User: How does this antibody Fv sit on its target, a secreted protein from Gammaproteobacteria?

Target: MRYLMGCLMLSVSSVSMATEAQMKQWEKMDRCSNAAYITVNVLESSADGMQQEIALQGSIKGLKTNTKLGAATPTENELRGSYNFLLRVSAGMPRPYAKREHDWLVAQAASACSLWVPD

Starting design: VH: EVKLVESGEGLVKPGGSLKLSCAASGFTFSEYSMSWVRQTPEKRLDWVAYISYSGSYIYYADTVKGRFTISRDNARNTLYLQMSSLKSEDTAMYYCTRGSPRRYEYYMDVWGTGTTVTVSS VL: DIVMTQSQKFMSTSVGDRVSVTCKASQNIIRFLAWYQQKSGQSPKVVIYSARFRQSGVPDRFTGSGSGTDFTLTISNVQSEDLAEYFCHQDTWDSYTFGGGTKLEIK

Predicted complex (target, then binder):
């Protein structure tokens, strides 16, 4: 997203580029928060890794046809990266996860996605 | 106290237009996504339109796409629904709704009191 | 669109009973489901989100369960103030769609 002020284009141009970089970072963070939330719920939906993979594939397919999330729509890489991270971090955590553990997993996966998973 | 108050109720003829407003108070409006949801006389709930916290993402139900416009004014803490080409099927109670505090959770945690739109010849 | 089906339009109950309201999605929605309560003359309010978490202020006699396509709202020890219409709602990436509602009534 980009905004224009009505008078001094040279100084606005410099501010506009910084704003664009900030908006892209916010979009990445939003995509990764959505990816983390989707994949934590995939992880929680079954203890069976095959059933988790089926649910993950279903979400990847559905996201290709849905515009509700707009620029916050996670990429396949972001979904798979978040899911793979969650498999490692959640190893040994007893199920079912309470709200606190659920929220912690979302936060960890969102952070890892934002920092380390390519678009 | 978190409040959402709709206004703009009306009786309109088919093909007419009407603009609904929703005044928000008691929370930081610009941090929340908002939706319009309507309830038909048969009590069925239909989601109508969604707008993200900044207004950059907008999504409409197929039944209203091209006829309704959702918008927000974050400076005035107000949500809007401009309705055009109204049909009898648009007759309903219209609710303004706030999304949950976590942007990645898409349920509606606060609902307004509703405003009635009647489309009748 | 994802179709949400509540096959029972009416359910009769008595104070103190345990009642379960069911909801079926036409495709896998994982746990992206909320339950809304609407009392006569009032706006809906959310009682359960993410299929299983209670909204603040909702009594613990309300529980949500299920994932995938089959979901249940269970009300244990039903109280008179619980008599309402209950709607399920999917909130996936696809769209927002509601079930047709289930009205709890006194028999």
């Amino acid at each position: 997203m980009r905004y224009l002020m009505g008078c001094l284009m040279l100084s606005v141009s410099s501010v506009s580029m910084a704003t664009e970089a900030q908006m892209k970072q916010w979009e990445k963070m939003d995509r990764c928060s959505n990816a983390a939330y989707i994949t934590v719920n995939v992880l929680e939906s079954s203890a069976d890794g095959m059933q988790q993979e089926i649910a993950l594939q279903g979400s990847i397919k559905g996201l290709k046809t849905n515009t509700k999330l707009g620029a916050a729509t996670p990429t396949e890489n972001e979904l798979r990266g978040s899911y793979n991270f969650l498999l490692r971090v959640s190893a040994g955590m007893p199920r079912p996860y309470a709200k606190r553990e659920h929220d912690w997993l979302v936060a960890q996966a969102a952070s890892a996605c934002s920092l380390w998973v390519p678009d | 106290e978190v409040k959402l108050v709709e206004s703009g109720e009306g009786l309109v003829k088919p093909g007419g237009s009407l603009k609904l407003s929703c005044a928000a108070s008691g929370f930081t409006f610009s941090e929340y996504s908002m939706s319009w949801v309507r309830q038909t006389p048969e009590k069925r709930l239909d989601w109508v339109a969604y707008i993200s916290y900044s207004g950059s993402y907008i999504y409409y139900a197929d039944t209203v796409k091209g006829r309704f416009t959702i918008s927000r004014d974050n400076a005035r803490n107000t949500l809007y629904l401009q309705m055009s080409s109204l049909k009898s099927e648009d007759t309903a109670m219209y609710y303004c709704t706030r999304g949950s505090p976590r942007r990645y959770e898409y349920y509606m945690d606060v609902w307004g009191t509703g405003t009635t739109v009647t489309v009748s010849s | 669109d994802i179709v949400m089906t509540q096959s029972q339009k009416f359910m009769s109950t008595s104070v103190g009973d345990r009642v379960s309201v069911t909801c079926k999605a036409s495709q896998n929605i994982i746990r992206f489901l909320a339950w809304y309560q609407q009392k006569s003359g009032q706006s809906p309010k959310v009682v359960i989100y993410s299929a299983r978490f209670r909204q603040s202020g909702v009594p613990d006699r309300f529980t949500g369960s299920g994932s995938g396509t089959d979901f249940t709202l269970t009300i244990s020890n039903v109280q008179s103030e619980d008599l309402a219409e209950y709607f399920c709602h999917q909130d996936t990436w696809d769209s927002y769609t509601f079930g047709g509602g289930t009205k709890l009534e006194i028999k």

Expert: Binder residues carry H: or L:, target residues have no prefix, and numbering is sequential along each chain, not by an antibody scheme. Every structure and outcome here is computed, not measured.

L:I30 and L:F32 lie against the helix bearing Y37, I38, N41 and V42, while L:W93 nestles among I38, L63 and L69. H:Y59 and L:Y96 meet K68 in a target loop. L:F53 covers K99 and H102, and CDR-H3 forms salt bridges from H:E105 to K99 and from H:R102 to D103.

User: What does H:Y57M do?

Expert: It comes out far behind the starting design in the prediction. The CDR-H2 tyrosine rests on A71 and A72, and with methionine no reliable binding pose emerges. A flexible chain may be a poor substitute for the ring here.

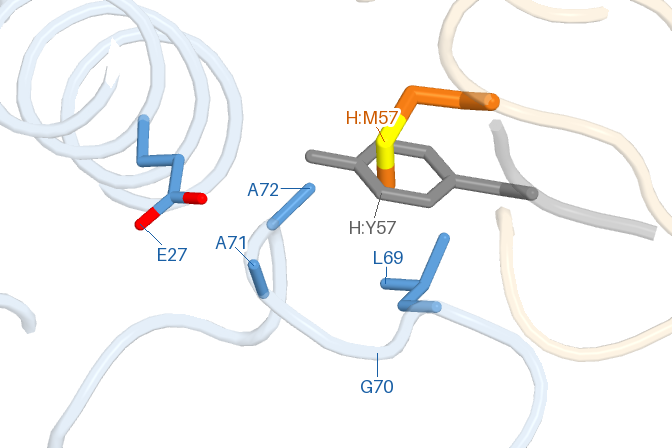
H:Y57M is shown near G70, A71 and A72, with the old side chain gray, the new one orange and target residues blue. Here and below, any dashes link polar atoms that lie close in one sampled model; a bond that most other predictions lack is treated as absent in the text.

User: And H:R102K/H:Y104T?

Expert: The pair is a large predicted loss. In CDR-H3, H:R102 pairs with D103, and H:Y104 lies against S33, Y37 and V106. The variant cannot be placed with confidence. Lysine keeps the charge while threonine gives up much of the packing surface, but their effects cannot be separated.

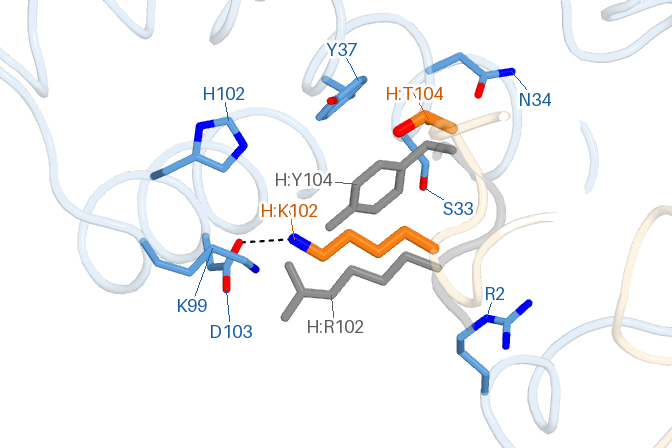
H:R102K/H:Y104T appears with S33, Y37, K99 and D103.

User: What about H:Y53I?

Expert: It is predicted to be tolerated, and the starting design remains the current lead. This CDR-H2 tyrosine only grazes D30, and isoleucine makes no lasting contact, so there seems little to lose.

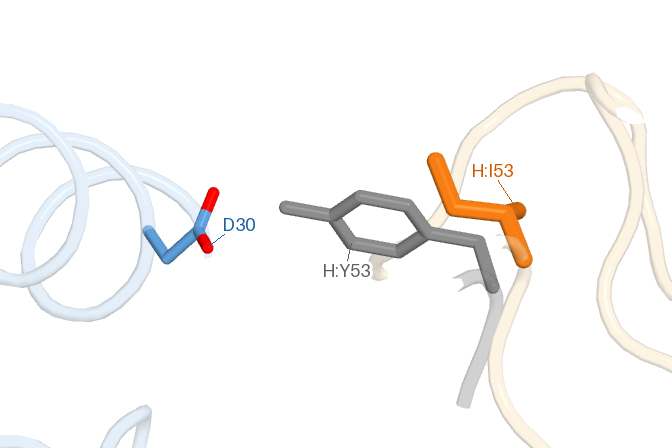
H:Y53I is drawn beside D30.

User: How does H:Y59H fare?

Expert: The modelled interaction gets much weaker. The CDR-H2 tyrosine lies along K68, and histidine leaves the pose uncertain. Its smaller, more polar ring may cover the lysine's hydrocarbon stretch less well.

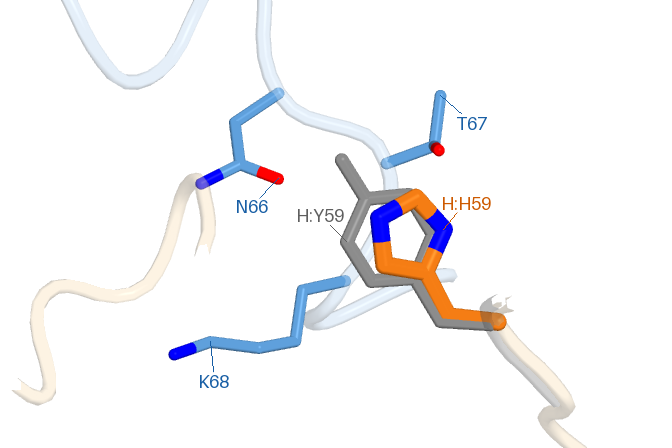
H:Y59H is laid onto the earlier design's pose, by N66, T67 and K68.

User: What happens with L:F53N?

Expert: It is expected to reduce affinity sharply. Phenylalanine in CDR-L2 sits against K99 and H102, whereas the asparagine variant finds no dependable pose. That patch probably calls for a broad ring, which a short amide cannot mimic.

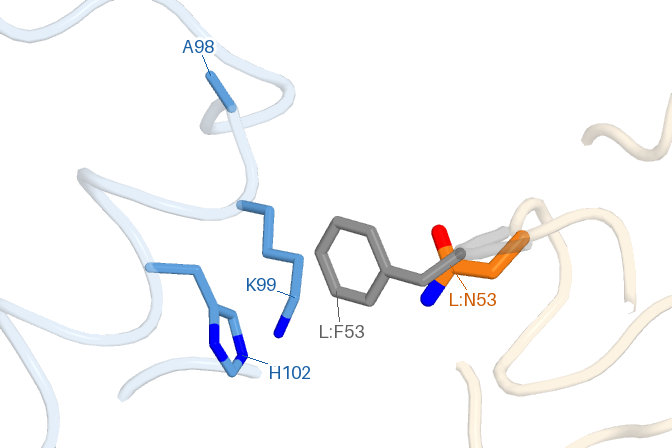
L:F53N is shown with A98, K99 and H102.

User: And L:S50I?

Expert: This is a predicted gain, and it becomes the current lead. The CDR-L2 serine's hydrogen bond to Y37 gives way to light isoleucine contacts with N41 and H102. Elsewhere, L:D91 gains a salt bridge to K68, while H:R102 loses both its bridge to D103 and its closeness to the like-charged K99. The benefit may come from added nonpolar bulk or from these wider shifts.

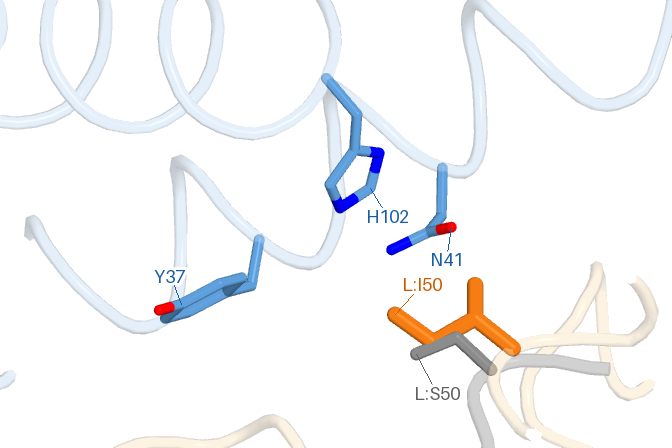
L:S50I appears among Y37, N41 and H102.

User: What does H:R103F/L:I30G do on that background?

Expert: It is predicted to be severely damaging. In the current lead, H:R103 in CDR-H3 leans on Y37 and hydrogen-bonds to it, and L:I30 in CDR-L1 covers N41 and V42. The variant has no trustworthy pose. Losing arginine's hydrogen-bond donors, isoleucine's bulk or both could be responsible.

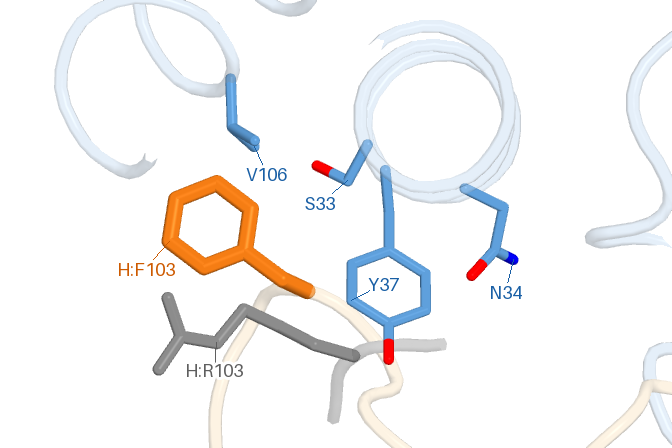
H:R103F is shown with S33, N34, Y37 and V106.

User: How about H:Y104F?

Expert: It comes out level in the prediction and is not kept. The tyrosine contacts N34 and L69 in the current lead, while phenylalanine just brushes Y37. Neither the hydroxyl nor that exact placement seems essential.

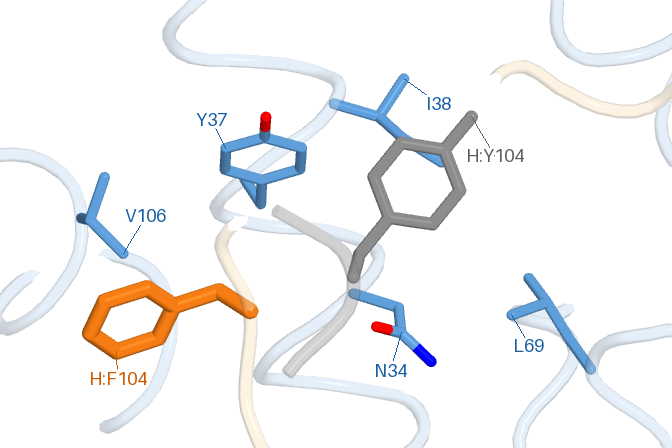
H:Y104F is drawn with N34, Y37 and L69.

User: And L:Y49L?

Expert: Predicted affinity hardly moves, so the current lead stands. This framework tyrosine rests against K99, which leucine scarcely reaches, and H:Y104 picks up contact with S33. The ring at L:49 appears dispensable.

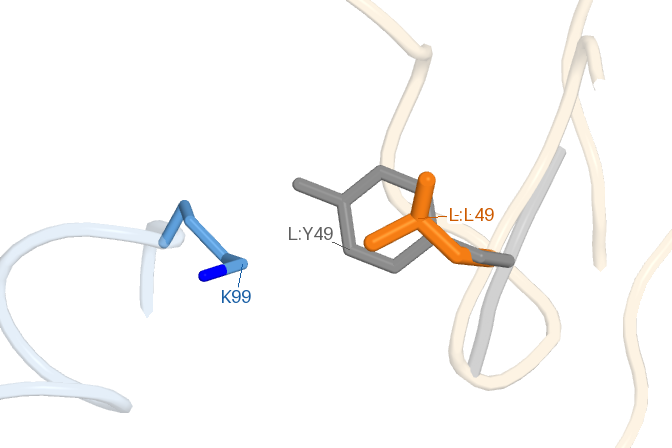
L:Y49L appears next to K99.

User: What does H:Y53I do with L:I50 present?

Expert: Here it comes out ahead in the prediction and joins L:S50I in the current lead. Neither side chain holds a steady target contact, so local contacts do not explain the result. Farther off, H:R102 regains its bridge to D103 and its proximity to K99, while L:D91 loses its bridge to K68. A mutation that is neutral on one background can matter on another.

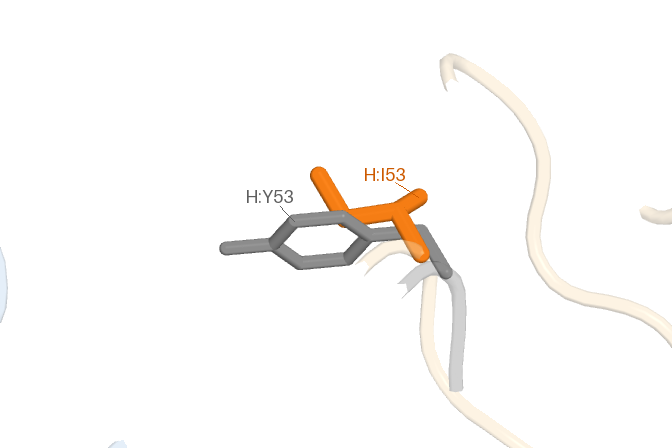
H:Y53I is shown with no target residue close enough to draw.

User: What about H:Y106F?

Expert: The modelled interaction stays about as strong, and the mutation is not carried forward. Removing this CDR-H3 hydroxyl removes the hydrogen bond to N34, but the ring still meets L69. That bond probably adds little.

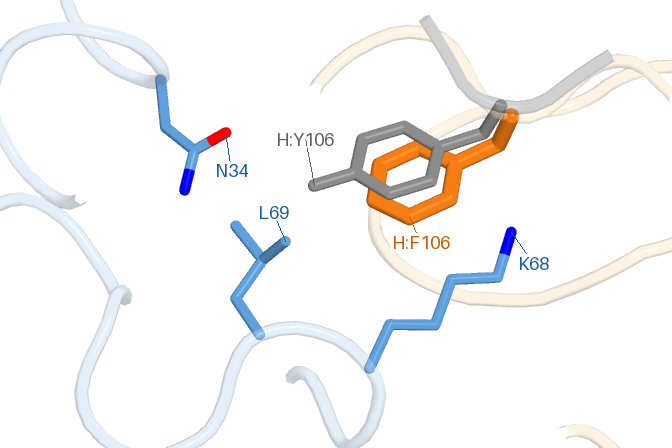
H:Y106F is drawn with N34, K68 and L69.

User: And H:R102N/L:Y96K?

Expert: Together they are predicted to be tolerated, without displacing the current lead. Asparagine gives up the D103 bridge but also removes a positive charge near K99. In CDR-L3, lysine replaces ring packing on K68 with a like charge, while L:D91 regains its bridge to K68. These changes may offset one another.

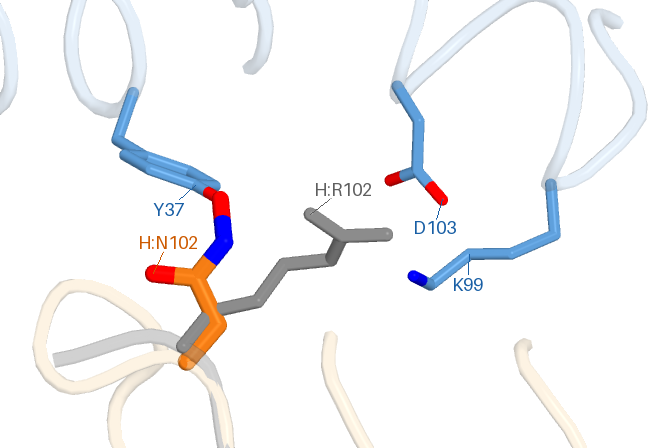
H:R102N appears with Y37, K99 and D103.

User: How does H:Y57T fare?

Expert: No real change in affinity is expected, and tyrosine stays. Its packing on G70 and A71 is replaced by a glancing threonine contact with K68, and L:R31 gains a hydrogen bond to N41. A ring is evidently not required on this background, and the contacts do not explain why methionine fares so differently in the starting design.

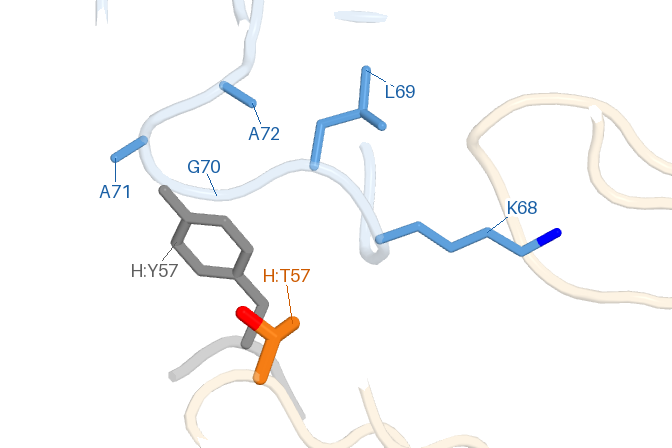
H:Y57T is shown by K68, G70, A71 and A72.

User: What happens with H:Y50H/L:F53Y?

Expert: The pair is expected to enhance affinity, and both mutations enter the current lead. L:Y53 keeps the ring contacts with A98, K99 and H102 and adds hydrogen bonds to E44 and the Y97 backbone. Its neighbour L:R52 gains contact with P96, though H:Y106 loses its bond to N34. Position H:50 in CDR-H2 has no stable target contact before or after. The new hydroxyl is a plausible cause, but no variant isolates it.

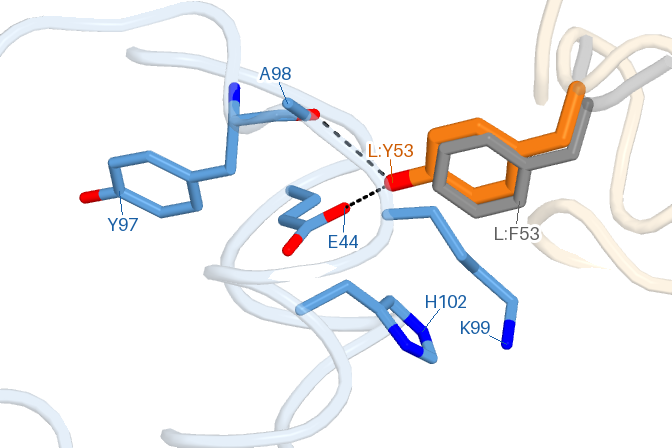
L:F53Y is drawn with E44, Y97, A98, K99 and H102.

User: And H:Y104M/L:Y53L?

Expert: This variant falls far behind in the prediction. Methionine keeps contact with Y37 but loses V106. Leucine retains only K99, giving up A98, H102 and both hydrogen bonds. The bridge from H:E105 to K99 also disappears. Aliphatic chains seem unable to replace the two rings together, though each one's share is unknown.

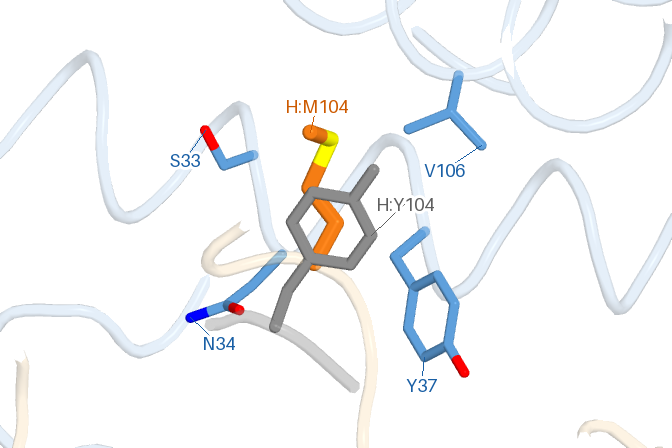
H:Y104M appears with S33, N34, Y37 and V106.

User: Which design is best overall?

Expert: The one carrying H:Y50H/H:Y53I/L:S50I/L:F53Y, which comes out far ahead of the start in the prediction and has a confidently modelled interface. In it, L:I50 sits against Y37 and H102.

Final design: VH: EVKLVESGEGLVKPGGSLKLSCAASGFTFSEYSMSWVRQTPEKRLDWVAHISISGSYIYYADTVKGRFTISRDNARNTLYLQMSSLKSEDTAMYYCTRGSPRRYEYYMDVWGTGTTVTVSS VL: DIVMTQSQKFMSTSVGDRVSVTCKASQNIIRFLAWYQQKSGQSPKVVIYIARYRQSGVPDRFTGSGSGTDFTLTISNVQSEDLAEYFCHQDTWDSYTFGGGTKLEIK

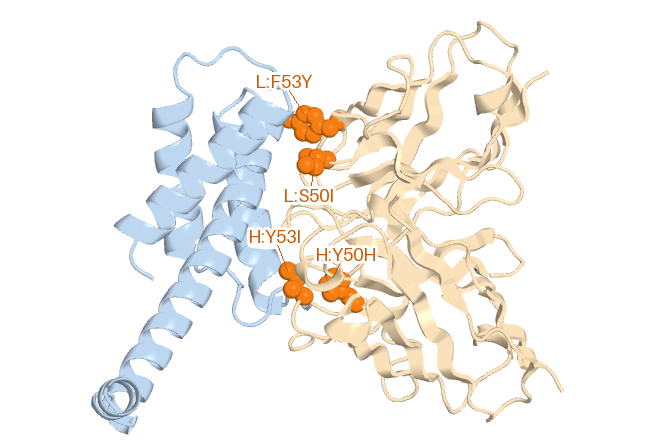
The whole final complex shows the target in pale blue and the binder in pale orange, with side chains that differ from the start as orange spheres.

User: What does this target want from a binder?

Expert: The predictions favor aromatic rings against its two lysines: tyrosine at H:59 for K68, and a ring at L:53 for K99 and H102, where tyrosine also reaches E44 and the Y97 backbone. They prefer isoleucine to serine at L:50 and, alongside it, isoleucine at H:53. Either tyrosine or phenylalanine suits H:104.

L:I30, L:F32 and L:W93 supply nonpolar packing on the helices, while H:E105 and H:R103 pair with K99 and D30, although none of these is mutated alone. There is more latitude at L:49 and in the H:Y106 hydroxyl.

The predictions argue against histidine at H:59, asparagine at L:53 and methionine at H:57. They also disfavor the paired mutations that remove the H:104 ring or that replace H:R103 and L:I30 together.